# Side-chain changes in a nanobody against an ArsR-type helix-turn-helix domain

The target was an HTH arsR-type domain-containing protein from Actinomycetes: MQFQSPEEYKVEVFRALGDPIRLDIMSRMIHSEEVACTDLERILPVSKSTISYHIKVLSGAGLVHVRKEGRNYFYRARRDIIDEHLPGLQDLIDAPR

The starting nanobody, numbered sequentially like the target, was: QVQLQESGGGLVQAGGSLRLSCAASGSSSTMFLTGWYRQAPGKQRELLASIDLGGYTEYADSVKDRFTISRDNAKNTVYLQINSLKPEDTAVYYCNSMVFLGSGGFQDYWGQGTQVTVSS

Here is the predicted structure of the unmutated complex.
């Protein structure tokens, strides 16, 4: 996707967040500065390959940044992108039930 | 099976430019986090630039004003534009990518390398 209008980007973000596991992942990243790949594998009730798929979807929508440190991978919310293009989204994701 | 293929290296005069390519084979493979490295003889391999699936880039300070990493998702290819080349840039350039394989999850791959030689 080389070109995106602001409206097309918002649609992609909502599609990426339209899943309970991906919302849980984003909430954890917002509450922590980073989330280790291995921590998600222990915590989430789905397979490692399913987690990998969810991370790919979030990253493709520009919501997640990956940092590599040696052999370890860490995920971070792209707060810069979210704050610039989707103001209020972090508060919505983080809202109490 | 996924393979990473680098291309675009060669001999170039100082001040010149090259565009290196790293292409992933396999119809269902997605390059998730891709980095360009280089290694001169007798030196340690160094990270130059990286790009993730969402297009977020990072650069080593030594190259950030001369090198540009980019991706073309339709071609499943990551590029490194290397400008204003100096003899000190002579090295083998390697691509590394964390590749998504669908049900196989993420796997880490290295290319074979492409030689860049800069003459004075």
């Amino acid at each position: 996707m080389q070109f995106q209008s602001p409206e097309e980007y918002k649609v992609e973000v909502f599609r990426a967040l339209g899943d309970p596991i991906r919302l849980d992942i984003m909430s954890r990243m917002i509450h922590s500065e980073e989330v280790a790949c291995t921590d998600l594998e222990r915590i989430l009730p789905v397979s490692k390959s399913t987690i990998s798929y969810h991370i790919k979807v979030l990253s493709g929508a520009g919501l997640v940044h990956v940092r590599k440190e040696g052999r370890n991978y860490f995920y971070r919310a792209r707060r810069d992108i979210i704050d610039e293009h989707l103001p209020g989204l972090q508060d919505l994701i983080d809202a109490p039930r | 099976q996924v393979q990473l293929q680098e291309s675009g290296g060669g001999l170039v005069q100082a001040g010149g430019s090259l565009r290196l390519s790293c292409a992933a084979s396999g119809s269902s493979s997605t390059m998730f986090l891709t980095g360009w490295y280089r290694q001169a003889p007798g030196k340690q391999r160094e990270l130059l630039a990286s790009i993730d699936l969402g297009g977020y880039t990072e650069y080593a300070d030594s190259v950030k004003d001369r090198f540009t990493i980019s991706r073309d998702n339709a071609k499943n290819t990551v590029y490194l534009q290397i400008n204003s080349l100096k003899p000190e840039d002579t090295a083998v350039y390697y691509c590394n990518s964390m590749v998504f394989l669908g049900s196989g999850g993420f796997q880490d791959y290295w290319g074979q390398g492409t030689q860049v030689t800069v003459s004075s």

All structures and binding outcomes described here were estimated by computation, and none was measured.

## Step 1: F32P/D52N

The binder's F32, in CDR1, lay against target I55, S59 and V66, while D52, in CDR2, grazed target S59 and V64 through V66. Predicted binding with F32P/D52N worsened sharply, and the starting design remained the parent sequence. The variant could not be placed reliably on the target. Proline may have distorted the loop, or the lost aspartate charge may have mattered.

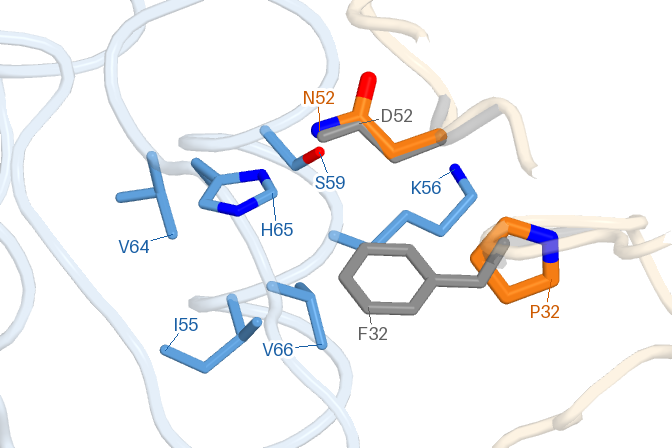
F32P/D52N laid onto the earlier pose near target I55, S59 and V66, with old side chains gray, new ones orange and target residues blue. Only one of the repeated predictions is pictured each time, with dashes for its possible hydrogen bonds; the text follows the consensus of the predictions, so the two can differ.

## Step 2: G105M

G105, in the binder's CDR3, only brushed the target's helical residues S49 and S52. Compared with the parent sequence, G105M was predicted to be about equivalent, and it was not kept. The methionine found no lasting partner, which suggested that its added hydrophobic surface went unused.

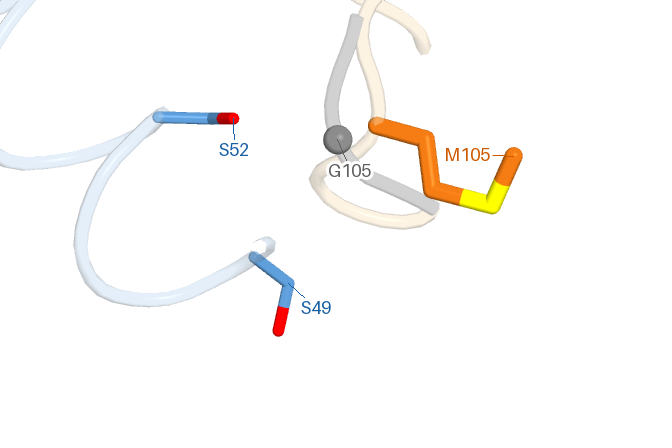
G105M near target S49 and S52.

## Step 3: L53Y

The binder's L53, in CDR2, rested on G60 in a target helix. Owing to L53Y, the modelled complex strengthened, and the variant became the parent sequence. The tyrosine reached target K56 as well as G60, and backbone hydrogen bonds appeared from binder G54 to target S59 and from binder S103 to target S49. The broad ring probably covered more of the helix, where glycine leaves room and lysine offers a long aliphatic stem.

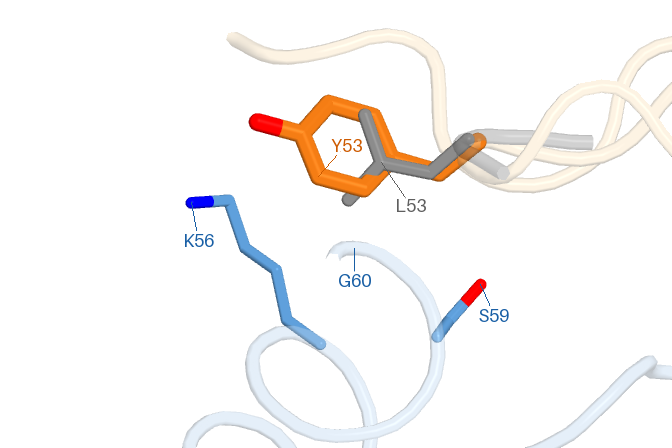
L53Y beside target K56, S59 and G60.

## Step 4: Y53L/Y56R

In CDR2, the binder's Y53 covered target K56 and G60, and its Y56 lay against target H65 and R78. Once Y53L/Y56R was introduced, the predicted interaction weakened greatly, and both changes were discarded. No dependable binding arrangement emerged. Leucine at 53 had been compatible with the starting complex, so suspicion fell on the arginine, which would have brought positive charge close to target R78.

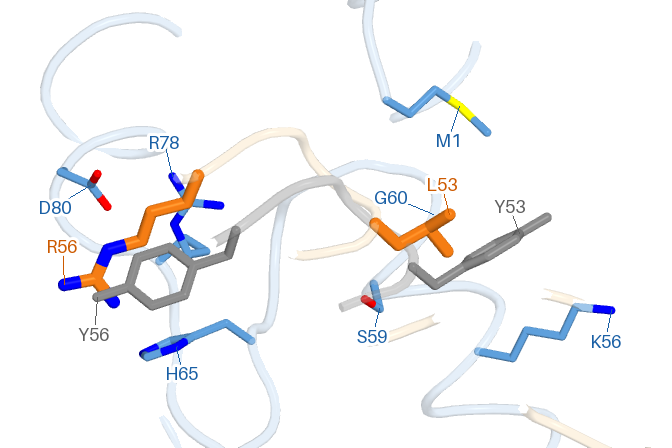
Y53L/Y56R with target K56, G60, H65 and R78.

## Step 5: G54T/M98T

The binder's G54 made a backbone hydrogen bond to target S59, and M98, in CDR3, leaned on Y73 in a target strand. Computed binding with G54T/M98T deteriorated severely, leaving the parent sequence in place. The model gave no trustworthy pose. A branched residue may not have fitted the close approach that glycine allowed, although the threonine at 98 could also have been responsible.

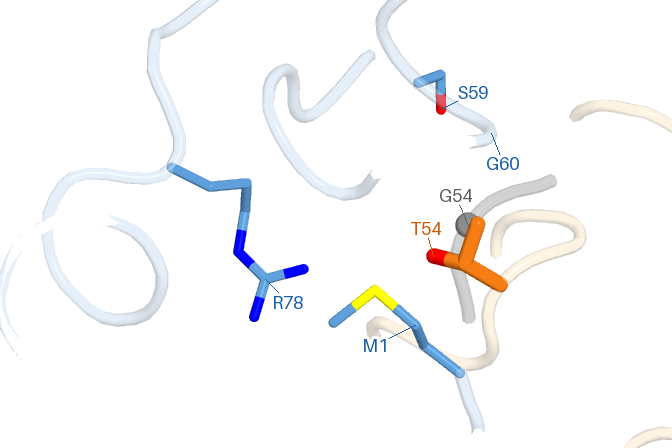
G54T near target S59, G60 and R78.

## Step 6: F32L/D108E

The binder's F32 touched target I55, K56, S59 and V66, and D108, in CDR3, formed a salt bridge with target K68. Against the parent sequence, F32L/D108E was predicted to be stronger, and both changes were carried forward.

The leucine kept only the hydrophobic partners, I55 and V66. The glutamate preserved the salt bridge, and binder L33 gained contact with target R67. A smaller residue at 32 may have let CDR1 settle nearer the strand, or the longer acid may have reached the lysine more comfortably.

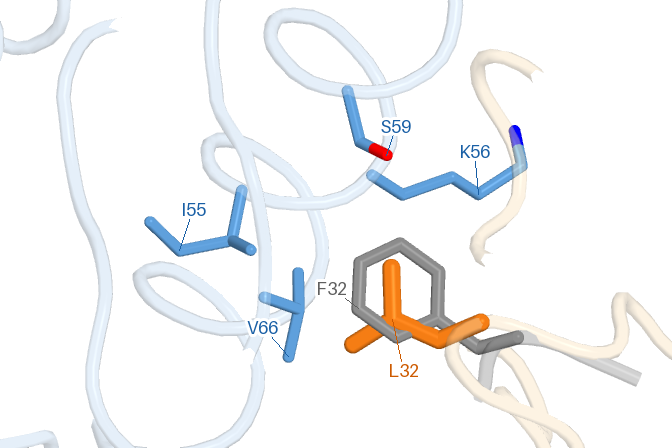
F32L among target I55, K56, S59 and V66.

## Step 7: G54R/F106Y

The binder's G54 was hydrogen-bonded to target S59, backbone to backbone, and F106, in CDR3, sat against target S52 and I55. Owing to G54R/F106Y, the predicted complex weakened drastically, and the pair was dropped. Its geometry was too uncertain for contacts to be assigned. Replacing G54 had again accompanied a large loss, consistent with a tight site, but burying a new hydroxyl at 106 might also have been costly.

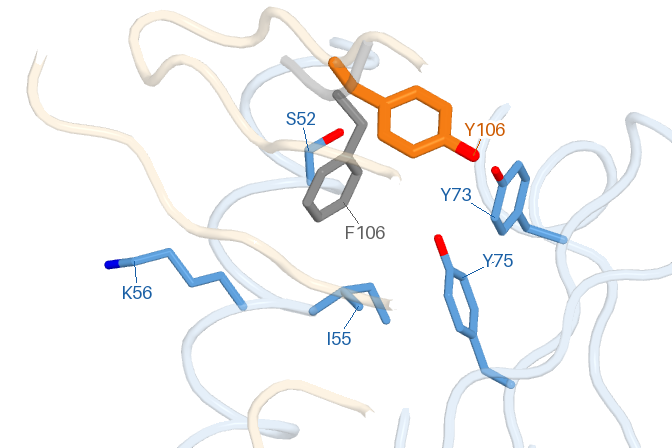
F106Y laid onto the earlier pose near target S52, I55 and Y73.

## Step 8: Y53L

The binder's Y53 now spanned target M1, K56, S59 and G60. Once Y53L was introduced, the modelled interaction weakened, so the tyrosine stayed. Leucine retained the three helical partners but lost M1. This single change agreed with step 3 and suggested that, in this background, the ring's greater reach was useful.

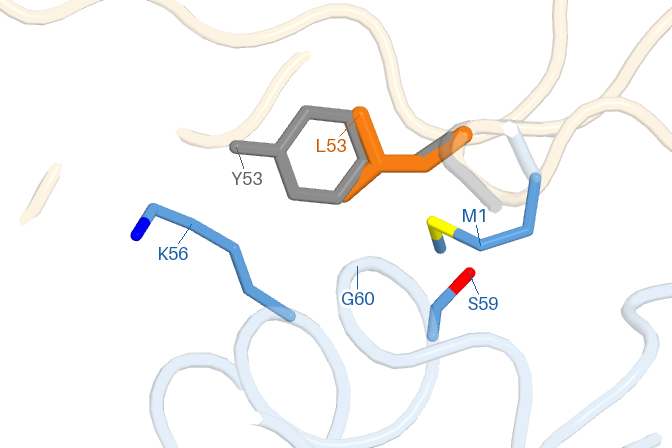
Y53L with target M1, K56, S59 and G60.

## Step 9: Y56I/M98F

The binder's Y56 lay on target H65 and R78, and its M98 on target Y73. Predicted binding with Y56I/M98F fell steeply, and neither change was retained. The variant had no well-defined position on the target. Isoleucine lacks the flat face that suits histidine and arginine, and a rigid phenyl ring may have crowded Y73.

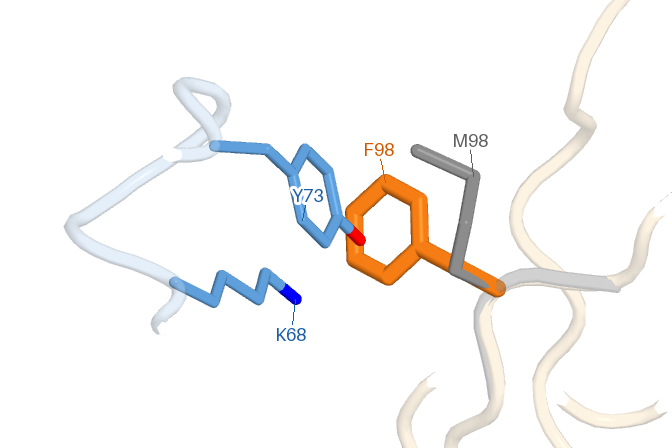
M98F laid onto the earlier pose near target K68 and Y73.

## Step 10: Y56F/M98A

The same binder residues were changed again, Y56 beside target H65 and R78, and M98 beside target Y73. Relative to the parent sequence, Y56F/M98A was computed to be stronger, and it became the new parent.

Both replacements kept their predecessors' partners, so the hydroxyl at 56 and the long chain at 98 appeared dispensable. Binder F106 shifted from target I55 to target Y73. Alanine may have opened room for that ring, although neither change was tested alone.

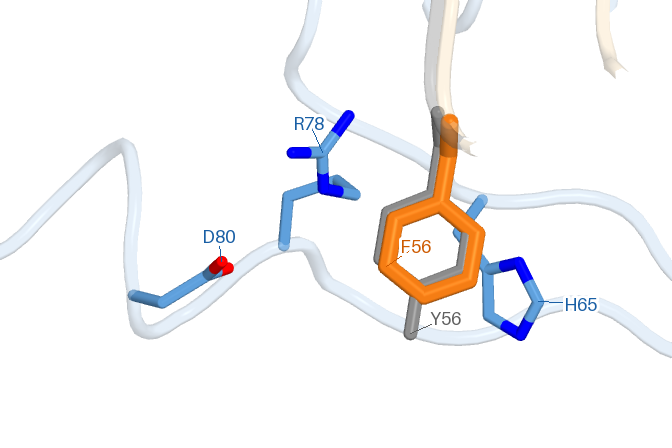
Y56F beside target H65 and R78.

## Step 11: L33F/Y53F

The binder's L33 lay across target strand residues V66, R67, K68 and Y73, and binder Y53 covered target K56, S59 and G60. Owing to L33F/Y53F, the complex was predicted to weaken, and the parent sequence stood. Both phenylalanines kept these partners, but target V66 lost contact with binder L32 and gained it with binder D52. The extra bulk at 33 may have displaced its neighbor, though the missing hydroxyl at 53 could also have contributed.

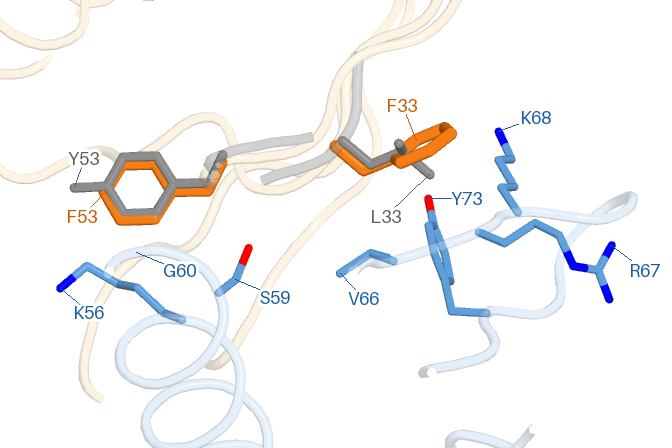
L33F/Y53F with target K56, G60, V66, K68 and Y73.

## Step 12: D52M/S103T

The binder's D52 was hydrogen-bonded to the backbone of target V66, and S103, in CDR3, made a backbone hydrogen bond to target S49. Once D52M/S103T was introduced, the computed interaction weakened greatly, and the variant was set aside. No credible pose was obtained. Methionine is a poor hydrogen-bond acceptor and might have left the strand's backbone unsatisfied, while the threonine's share remained unknown.

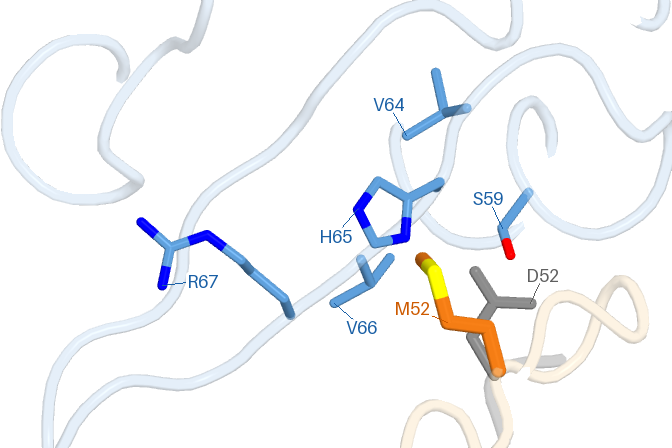
D52M laid onto the earlier pose near target V64, H65 and V66.

## Step 13: L33I/F56L

The binder's L33 contacted target V66, R67, K68 and Y73, and its F56 contacted target H65 and R78. Modelled binding with L33I/F56L worsened markedly, so the parent sequence was kept.

Isoleucine held V66 and Y73 but lost R67 and K68, perhaps because branching nearer the backbone shortened its reach. Leucine at 56 kept both partners, though without an aromatic face. A new hydrogen bond from binder E58 to target H65 evidently did not compensate.

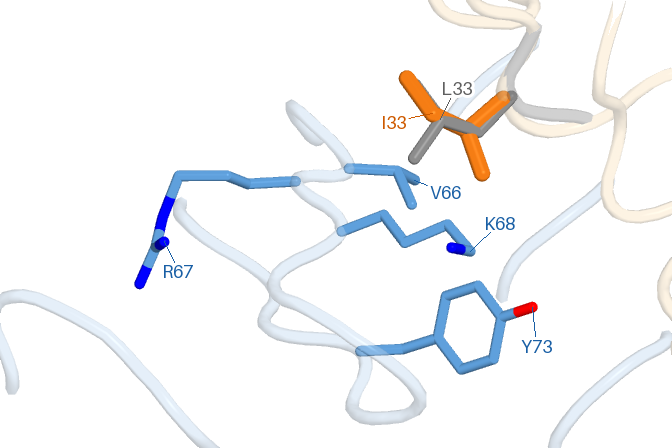
L33I beside target V66, R67, K68 and Y73.

## Step 14: D52E/S103K

The binder's D52 and S103 made their hydrogen bonds to target V66 and S49, respectively. Compared with the parent sequence, D52E/S103K was predicted to be far weaker, and it was not adopted.

Both bonds survived, and the glutamate also packed against target H65 and V66 and hydrogen-bonded to H65. However, binder L33 lost target R67, K68 and Y73. The longer acid may have pushed the binder away from that part of the strand, although an effect of the lysine could not be excluded.

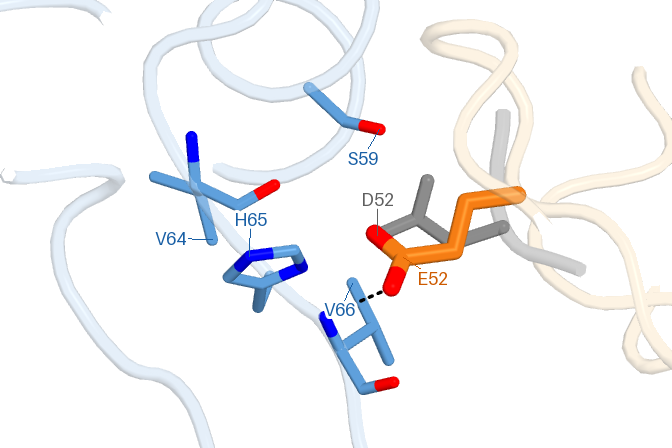
D52E beside target V64, H65 and V66.

## Step 15: N96V/F100W

In CDR3, the binder's N96 was hydrogen-bonded to target K68, and F100 rested on the target's S52, Y53 and K56. Owing to N96V/F100W, the modelled complex weakened substantially, and both changes were abandoned.

Valine made no persistent contact. Tryptophan kept the phenylalanine's partners and added a hydrogen bond to target S52, while binder E108 gained one to target Y73. Depriving K68 of a polar partner was a plausible cause, but the larger ring may also have strained the loop.

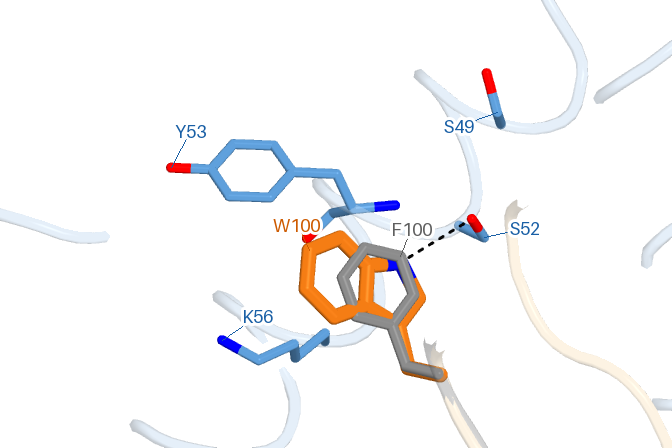
F100W with target S52, Y53 and K56.

## Step 16: Y53L/G102P

The binder's Y53 lay on target K56, S59 and G60, and G102, in CDR3, only skimmed target S49. Once Y53L/G102P was introduced, the predicted interaction strengthened, and the variant became the parent sequence.

Leucine kept the same partners, and proline made no steady contact. Binder D52 gained packing against target V66, and binder E108 a hydrogen bond to target Y73. The backbone hydrogen bonds of binder G54 and S103 disappeared from this model, as did the contact of binder F100 with target Y53.

These exchanges did not clearly explain the gain. Since Y53L alone had been unfavorable in an earlier background, the proline may have helped by stiffening CDR3, but it was never tested separately.

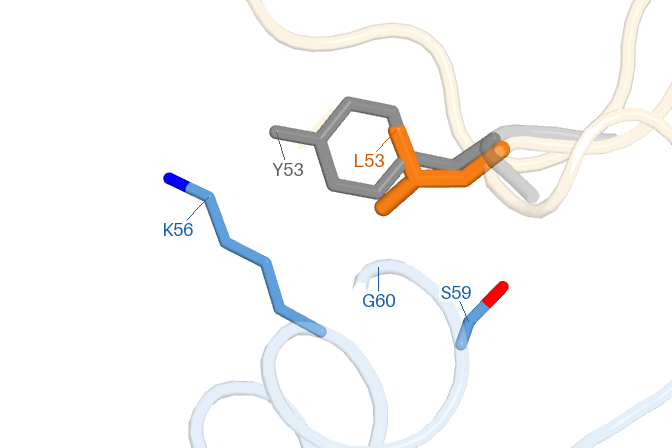
Y53L beside target K56, S59 and G60.

## Step 17: L53V/G105D

The binder's L53 touched target K56, S59 and G60, while G105 lay at the fringe of target S49 and S52. Predicted binding with L53V/G105D declined sharply, and the parent sequence was retained. Valine reached only S59. Aspartate formed a salt bridge with target K48 and a hydrogen bond to target S52. Such polar contacts at an edge compete with water and may have repaid little of the packing lost along the helix.

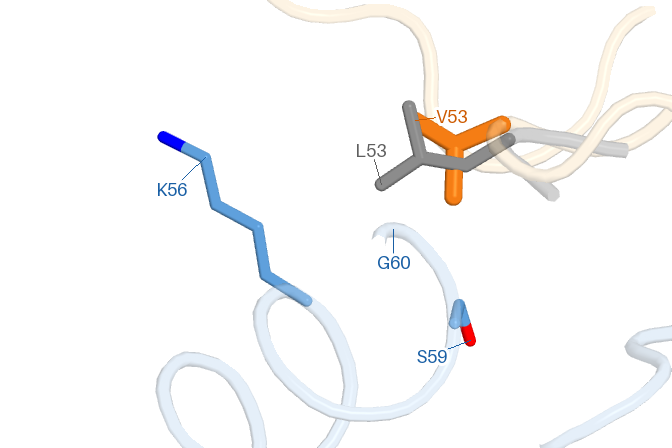
L53V near target K56, S59 and G60.

## Step 18: L32W/F56Y

The binder's L32 rested on target V66, and its F56 on target H65 and R78. Against the parent sequence, L32W/F56Y was computed to be much weaker, and it was rejected.

Tryptophan contacted target I55, V66, Y73 and Y75 and hydrogen-bonded to target S59, while the tyrosine kept the partners of F56. Binder E108 gained packing on target Y73, but binder L53 lost target K56. Tyrosine at 56 had been tolerated earlier, so the likelier cause was an oversized indole wedged between helix and strands.

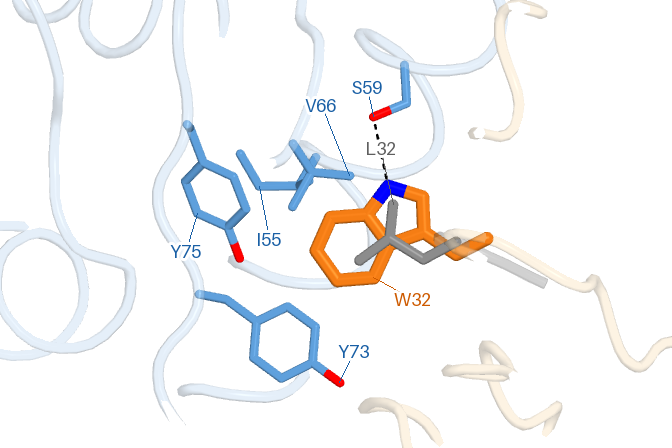
L32W among target I55, S59, V66, Y73 and Y75.

## The final design

The best design came from step 16: QVQLQESGGGLVQAGGSLRLSCAASGSSSTMLLTGWYRQAPGKQRELLASIDLGGFTEYADSVKDRFTISRDNAKNTVYLQINSLKPEDTAVYYCNSAVFLPSGGFQEYWGQGTQVTVSS

It differed from the start by F32L/Y56F/M98A/G102P/D108E, with position 53 back at leucine. It was predicted to bind far better than the starting nanobody, through a confidently modelled interface. The backbone hydrogen bond between binder G54 and target S59 was present again in the final model.

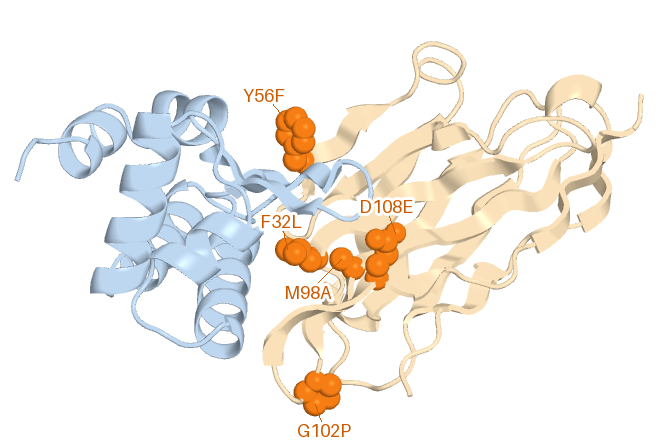
The whole final complex, with the target pale blue, the binder pale orange and side chains that differ from the start as orange spheres.

## What the predictions favored

Along the target's strands, the predictions favored moderately sized hydrophobic residues on the binder: leucine at 32 against V66, and leucine at 33 across V66, R67, K68 and Y73. Alanine at 98 and phenylalanine at 106 shared target Y73, with F106 also reaching target C37. The preferred polar partners were a short acid at binder 52 for the backbone of target V66, and binder N96 and E108 for target K68. Target H65 and R78 were best served by an aromatic ring at binder 56.

On the helix, binder T30 and F100 met target K56, and F100 also covered target S52. Binder position 53 called for a side chain long enough to span target K56 to G60, either tyrosine or leucine depending on the background. Glycine was favored at 54, and proline at 102 accompanied a gain without holding the target itself.

The predictions discouraged proline or tryptophan at binder 32, nonaromatic residues at 56, valine at 53, and replacement of L33, D52, G54 or N96. These warnings came from paired changes, so individual blame remained uncertain. Extra contacts were a poor guide, since several variants gained hydrogen bonds or a salt bridge while losing existing packing, and were predicted to bind much more weakly.